Client: The target is a heterokaryon incompatibility domain-containing protein from leotiomyceta, possibly just one domain of it: MRLINTRTYQLEEFHDEHQVKYAILSHRREDQEVLFKDMATGVDQDHIRNKTGWYKIQKTCEHAEKDGLHYAWVDTCCIDKSSSAELQEAINSMFRWYAKAEVCYAYLSDVSRPVRWFPKIFGLASRMAQDLVNSQWFKRGWTLQELLAPTQVIFFDAD

The starting design is a 63-residue minibinder: MIRIRKNPDLTLYVRLTNPDDEDDYVAVTVPVDNEDGSGFTAEAYAQALRVAMRELYRKYLSQ

Backbone model:
């Protein structure tokens, strides 16, 4: 299992999910995600930091640090998808990794900040609840296990 | 910020927090009703979250 060091943004390897406390990101994959090769090359490069997916990595690590966690897992950069063996391990292990994480951060990519916080946040939470009731959770690009497996989930936006 | 936590006592904690002020929030804890008490099913989670949204709104208006 490979994790992001939340201070350095470097990838570190662990035998399994029991070896370390970590945060995990739930997100809809988009264009210009930060990939395994970007993390391996180094995230100080402008073309990597200018990727729209960089914000998710940065915010995930910032939230993890505030929660006292020094490691985070993000599928787009923690899995070397050029390795079929590593990809297969990740597919088979993903539920356990979400269940064992100290916290799951879920990114809300299409939300902007209004002047009044409560109507926005309540509206988002209410729409999520209604999508669950209506069996429409799949429209968010997340699996139900990403919501149900973690002990706690924190939803954050681009703002 | 939206925080949702499953508690061992079969309750769901839901917190809505002002992203600019962590002390400015509304939170509730609601029971999760499942058929056999074995844990959080998708349906039980969804109904608990629906109840939580109603209680959060009520609590906000009472402030």
């Amino acid at each position: 299992m490979r994790l992001i060091n939340t201070r350095t943004y470097q990838l570190e390897e662990f035998h399994d999910e029991h070896q370390v406390k970590y945060a995990i990101l739930s997100h809809r994959r988009e264009d210009q995600e930060v990939l395994f090769k970007d993390m391996a090359t180094g995230v100080d490069q402008d073309h990597i930091r200018n990727k729209t997916g960089w914000y998710k990595i940065q915010k995930t690590c910032e939230h993890a640090e505030k929660d006292g966690l020094h490691y985070a897992w993000v599928d787009t950069c923690c899995i070397d998808k050029s390795s079929s063996a590593e990809l297969q391990e990740a597919i088979n292990s993903m539920f356990r990794w979400y269940a064992k994480a100290e916290v799951c951060y879920a990114y809300l990519s299409d939300v902007s900040r209004p002047v009044r916080w409560f109507p926005k946040i309540f509206g988002l939470a209410s729409r999520m609840a209604q999508d669950l009731v209506n069996s429409q959770w799949f429209k968010r690009g997340w699996t139900l296990q990403e919501l149900l497996a973690p002990t706690q989930v924190i939803f954050f936006d681009a703002d | 910020m939206i925080r949702i936590r499953k508690n061992p006592d079969l309750t769901l904690y839901v917190r809505l927090t002002n992203p600019d002020d962590e002390d400015d929030y509304v939170a509730v804890t609601v029971p999760v009703d499942n058929e056999d008490g074995s844990g959080f099913t998708a349906e039980a989670y969804a109904q608990a979250l629906r109840v939580a949204m109603r209680e959060l709104y009520r609590k906000y208006l009472s402030q």

How does it sit?

Consultant: All structures here are computed models, and every binding outcome is a prediction drawn from them, not a measurement. The binder's first strand pairs with the target's backbone from T151 to F155. Its helix lies against a largely hydrophobic helical surface, from target F118 to V133 and across to L147 and L148. Binder loops reach target W117 and R113.

Client: What do L49Q and L56Q do to this first parent?

Consultant: They are predicted to impair binding. In the parent, binder L49 rests on target A129, while L56 grazes target F118 and F122. The variant cannot be placed reliably, so its contacts are unknown, but polar amides plausibly suit these greasy surroundings poorly.

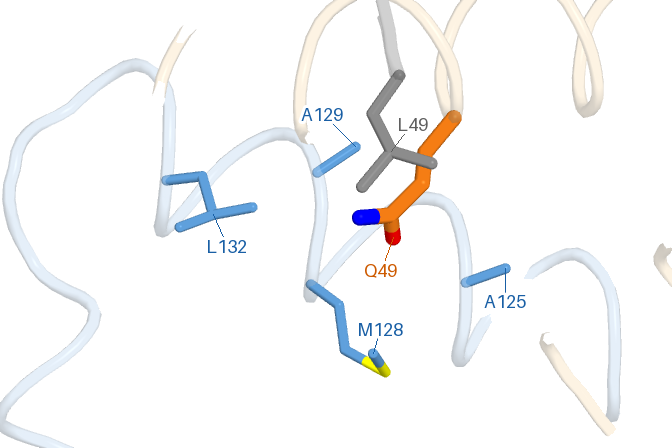
L49Q, overlaid on the parent's pose near target M128, A129 and L132, with the old side chain gray, the new one orange and target residues blue. The close-ups each come from a single predicted structure, whose polar contacts are dashed; the description keeps to bonds found in a majority of the models.

Client: And R3H with D20P?

Consultant: Predicted affinity decreases, and no dependable pose emerges. Binder R3 hydrogen-bonds to target Q152 and lies against I154; binder D20 forms a salt bridge with target R113. Histidine has less reach and proline has no charge, so either substitution could be responsible.

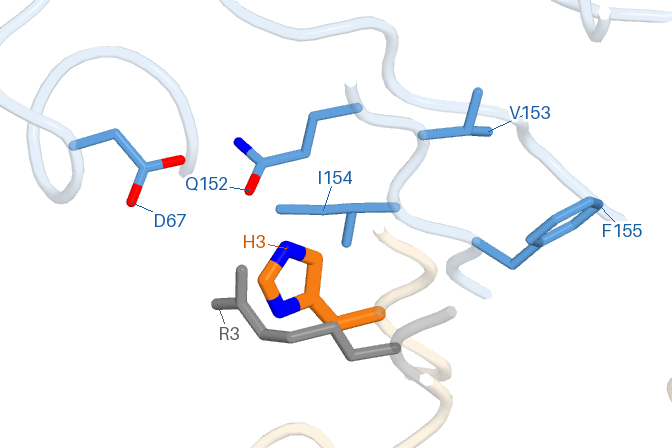
R3H near target Q152, V153 and I154.

Client: What about L16Y and Y45H?

Consultant: That is a poorer predicted binder, with an uncertain placement. Binder L16 sits against target I121 and F122, and binder Y45 covers target L132, L147 and L148. Tyrosine may crowd the first site, while the smaller, more polar histidine may cover the leucines less well.

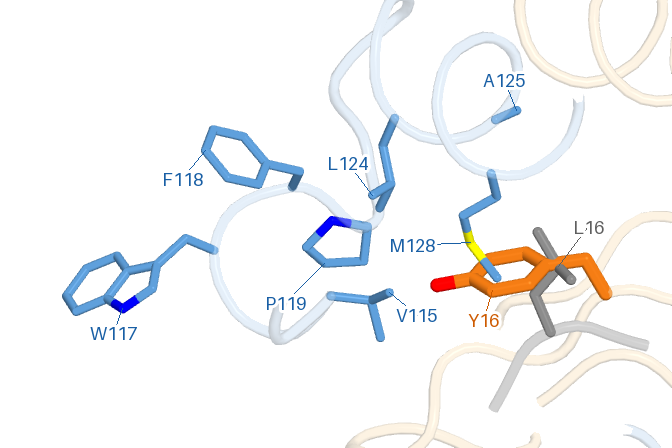
L16Y near target W117, F118, L124 and A125.

Client: The next step is K6G with L49T.

Consultant: A predicted loss, leaving the pose unresolved. Binder K6 hydrogen-bonds to the backbone of target L148 and pairs with T151. Glycine removes the side chain and may loosen the strand, while threonine offers target A129 less hydrophobic surface than leucine.

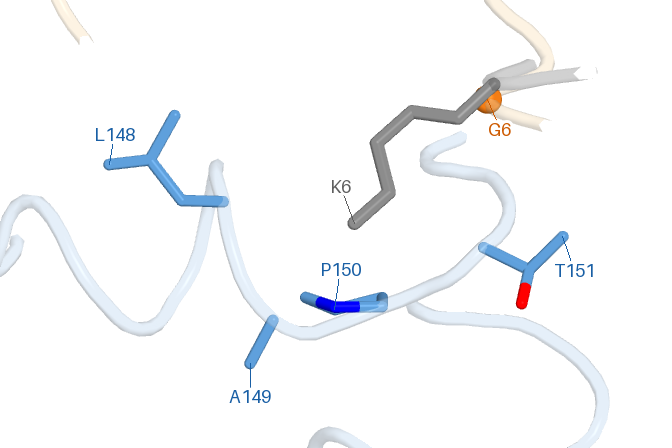
K6G, overlaid on the parent's pose, beside target L148 through T151.

Client: How do I2R, K6L and Y57L fare?

Consultant: They are predicted to destabilize the complex, and the model settles on no clear arrangement. Binder I2 nestles among target I121, L124, A125 and F155, probably an awkward place for a charge. Leucine also lacks K6's hydrogen-bonding amine and the ring that Y57 sets against target F122.

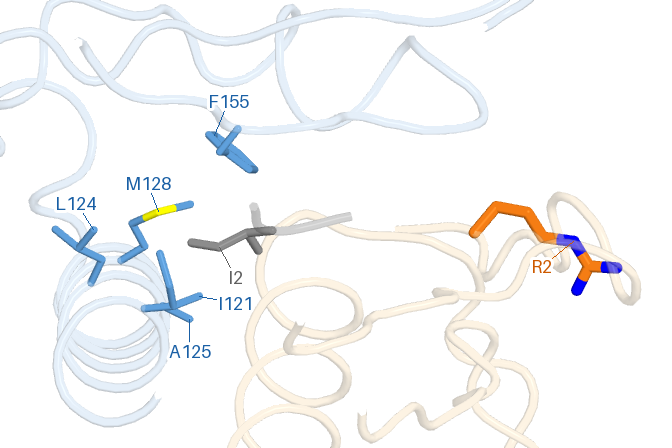
I2R, overlaid on the parent's pose, among target I121, L124, A125 and F155.

Client: And I4V, Y45R and Y60F?

Consultant: Predicted affinity decreases, with no trustworthy pose. Binder I4 touches target F155 and Y60 touches target F118, and both substitutions are conservative. Putting arginine against the target leucines under Y45 looks the likeliest problem, though nothing isolates it.

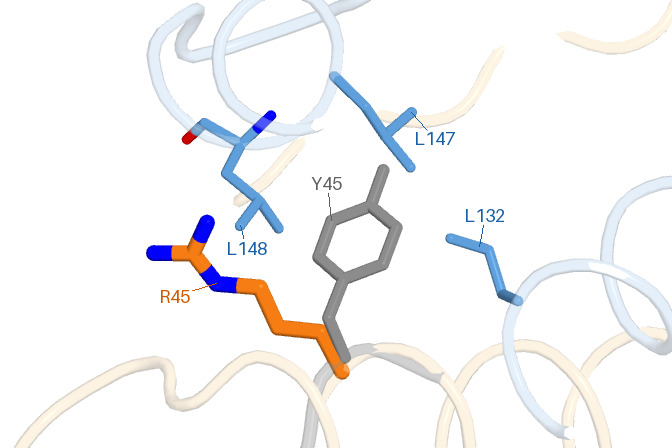
Y45R, overlaid on the parent's pose, near target L132, L147 and L148.

Client: Suppose L16Y comes with A42T instead.

Consultant: This is predicted to impair binding and cannot be positioned with confidence. Binder A42 only brushes target L144 and L148. Both L16Y variants lose ground, which hints that tyrosine fits badly by target I121 and F122, but each carries a second substitution.

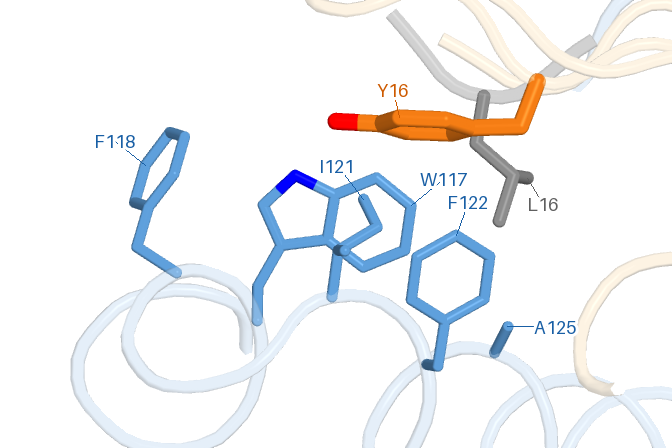
L16Y near target F118, I121, F122 and A125.

Client: What about I2F with K6L?

Consultant: A poorer predicted binder, whose docking is unclear. Phenylalanine keeps position 2 hydrophobic but may be too bulky between target L124 and F155. Alternatively, losing the K6 side chain's hydrogen-bonding ability could explain both this result and the earlier K6L variant.

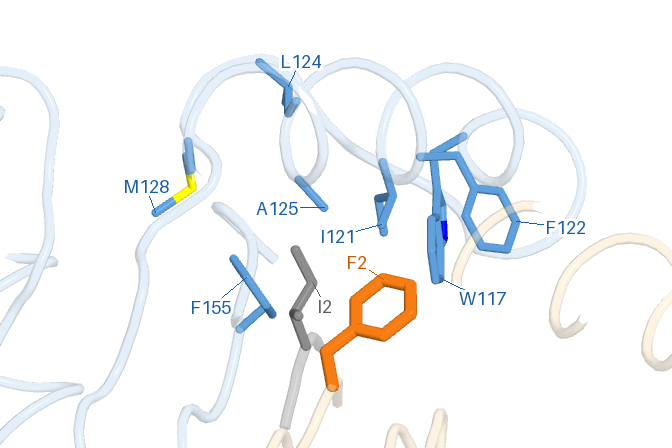
I2F among target I121, L124, A125 and F155.

Client: Next come M1I, N18M and Y60V.

Consultant: Together they give a predicted loss and no reliable structure. In the parent, these positions touch target I154, W117 and F118, respectively. Valine may be too short to replace the ring against F118, but the effects cannot be separated.

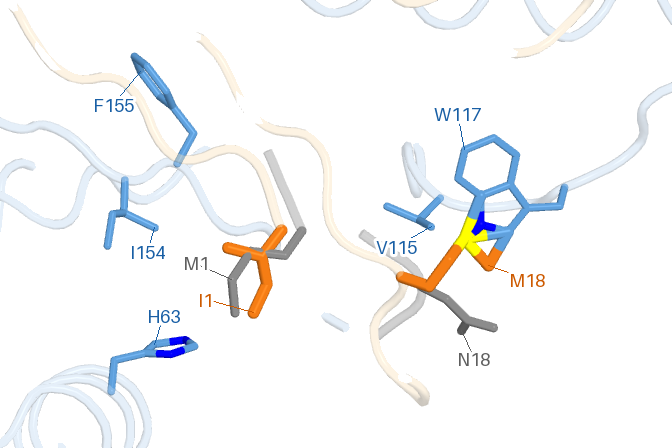
M1I and N18M with target W117, I154 and F155.

Client: What does M53T do alone?

Consultant: Predicted affinity is essentially unchanged, so the parent stays. Binder M53 touches target A125 and S126, while threonine keeps only A125. The long side chain appears dispensable here.

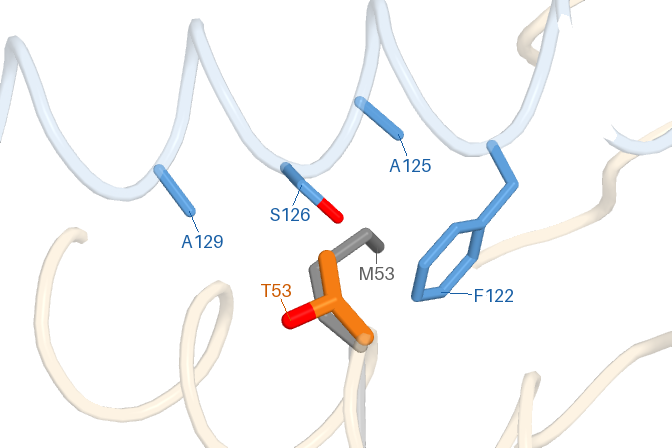
M53T near target F122, A125 and S126.

Client: And A44D?

Consultant: It is predicted to improve binding and becomes the new parent. Neither alanine nor aspartate at this binder helix position makes a lasting contact with the target, so the contacts do not explain the gain.

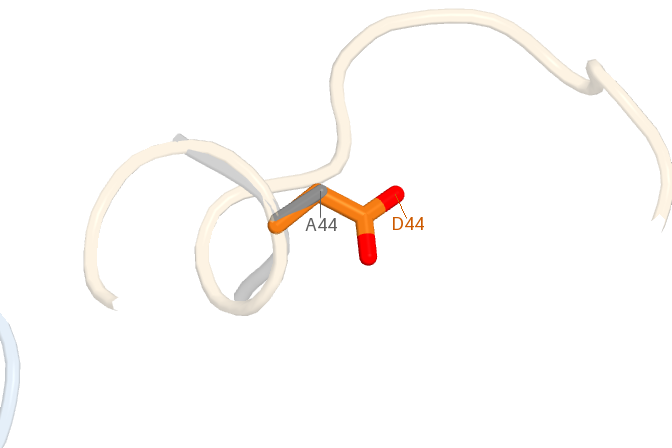
A44D, with no target residue close enough to be drawn.

Client: What happens with D24Y?

Consultant: Predicted affinity decreases sharply. Binder D24 both hydrogen-bonds to target W117 and lies against it, whereas the variant has no credible pose. Losing that bond may matter in this parent, though tyrosine could in principle pack against tryptophan.

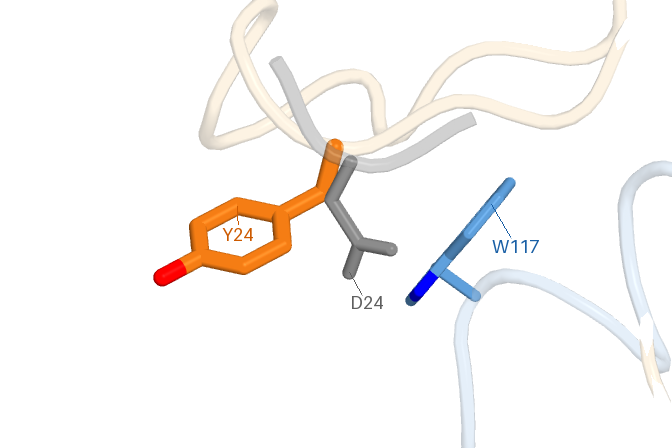
D24Y beside target W117.

Client: And T17I with N18F?

Consultant: A much poorer predicted binder, with its placement in doubt. Binder T17 skims target W117 and I121, and N18 rests on W117. The added bulk may crowd this corner, even though the new side chains are hydrophobic.

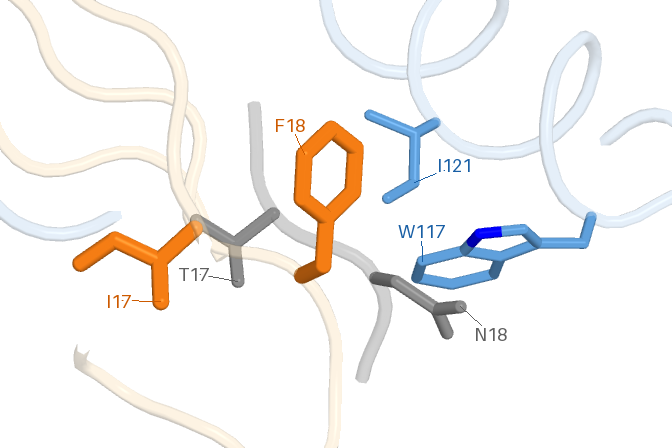
N18F and T17I near target W117 and I121.

Client: What if D24Y, M53T and L61A are combined?

Consultant: That is a large predicted gain, and all three pass into the new parent. Binder Y24 packs against target W117 without the old hydrogen bond. T53 keeps target F122 and A125 but releases S126, and position 61 has no persistent contact before or after.

Elsewhere, binder K6 gains a hydrogen bond to the backbone of target A149, L16 shifts from target F122 to A125, and P19 reaches target I121. Binder I2 leaves I121, and V26 leaves target F118. The interface seems to resettle. D24Y alone was a large predicted loss, M53T was neutral in the starting design, and L61A never appears alone, so no single substitution earns the credit.

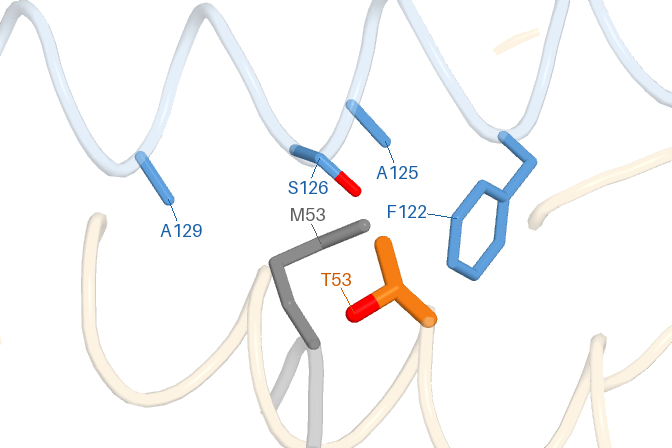
M53T with target F122, A125, S126 and A129.

Client: How about L16F and L56K?

Consultant: They are predicted to destabilize the complex severely, leaving no convincing pose. Binder L56 now lies against target W117, F118 and F122, where lysine would bring a charge into an aromatic cluster. Phenylalanine at 16 could also crowd target A125.

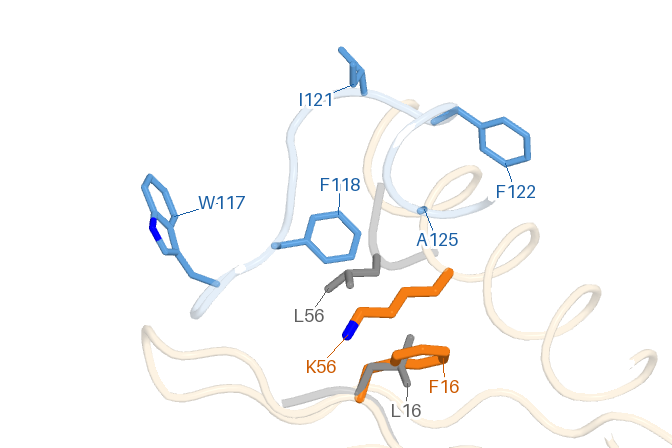
L56K and L16F near target W117, F118, F122 and A125.

Client: And A42L?

Consultant: Predicted binding holds about level, and the substitution is not kept. Alanine touches target L132 and L144; leucine touches L144 and L148. This looks like an even trade between hydrophobic contacts.

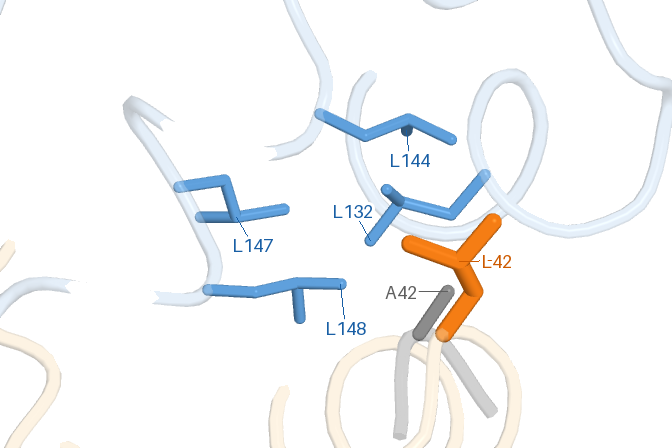
A42L among target L132, L144 and L148.

Client: The next step pairs D23N with L49F.

Consultant: Predicted affinity increases, making this the parent. Binder F49 keeps leucine's contacts with target M128 and A129 and extends to L132 and F155. Binder T53 picks up target S126 and L56 picks up I121, while I4, K6 and P19 lose packing against target F155, T151 and W117, respectively.

The ring plausibly fills space between the target's helix and strand. Position 23 has no stable target contact either way, but a contribution from D23N cannot be excluded.

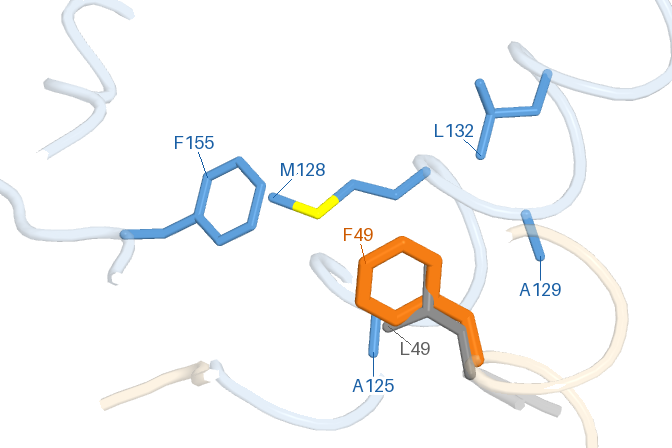
L49F among target M128, A129, L132 and F155.

Client: What does A46E do?

Consultant: It is predicted to impair binding greatly. Binder A46 sits against target A129 and L132. Glutamate keeps L132 and hydrogen-bonds to the backbone of V133, but loses A129. Binder I2, F49 and T53 also lose target A125, F155 and F122, respectively.

New contacts, including a salt bridge from binder D20 to target K120, apparently do not compensate. I infer that a long, charged side chain disturbs the helix's close fit.

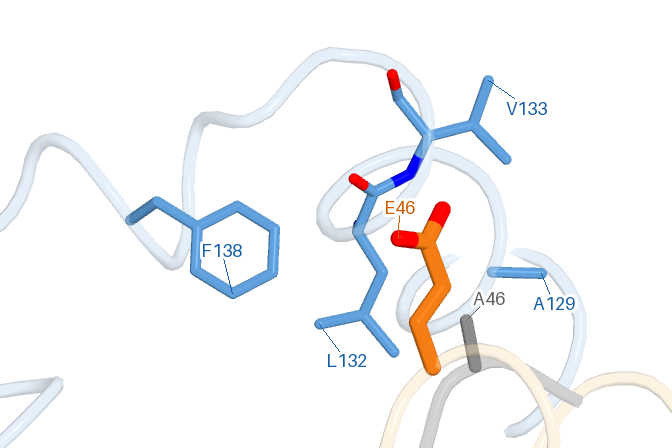
A46E near target A129, L132 and V133.

Client: And A42P, D44A and R58K?

Consultant: There is no appreciable predicted change, so the parent stands. Binder P42 adds target L148 to its contact with L144, while positions 44 and 58 stay off the interface. Binder K6 regains packing on target T151, and T53 loses S126. Reversing A44D has no evident cost in this combination, so its earlier benefit may depend on context.

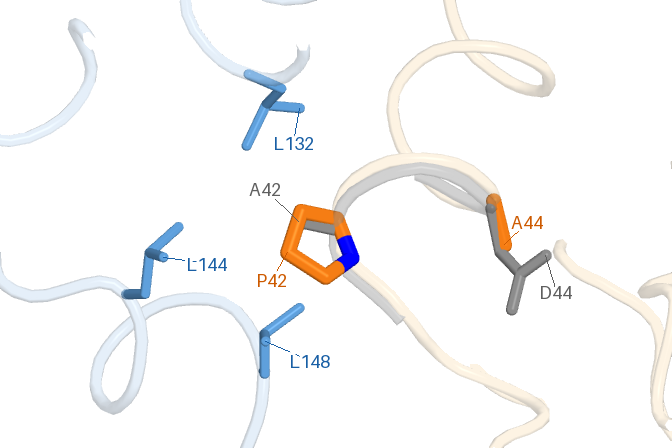
A42P and D44A with target L132, L144 and L148.

Client: Which design is best overall?

Consultant: The one carrying D23N, D24Y, A44D, L49F, M53T and L61A. It is a far better predicted binder than the start, with a confidently modeled interface: MIRIRKNPDLTLYVRLTNPDDENYYVAVTVPVDNEDGSGFTAEDYAQAFRVATRELYRKYASQ

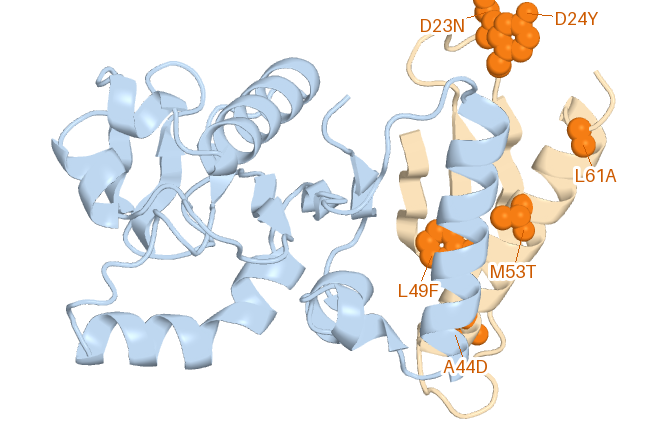
The final complex, with the target pale blue, the binder pale orange and side chains that differ from the start as orange spheres.

Client: So what does this target want from a binder?

Consultant: The predictions favor a strand paired along target T151 to F155, beside a closely fitting hydrophobic helix. On the binder's strand, they favor keeping I2 against target L124, A125, M128 and F155, with R3 bonding to target Q152 and K6 to the backbone of L148 and A149.

On the binder's helix, they favor Y45 over target L147 and L148, a small alanine at 46, and phenylalanine at 49 reaching target M128, L132 and F155. Threonine suffices at 53, and position 42 tolerates alanine, leucine or proline. Binder L56, Y57 and Y60 cover the target's aromatic patch of W117, F118 and F122, with L16 nearby on I121 and A125. Binder Y24 against W117 is favored only in combination.

The predictions argue against charge at binder positions 2, 45, 46 and 56, polar residues at 49, and extra bulk at 2 or 16 through 18. Of these warnings, only glutamate at 46 rests on a single substitution; the others are inferred from combinations.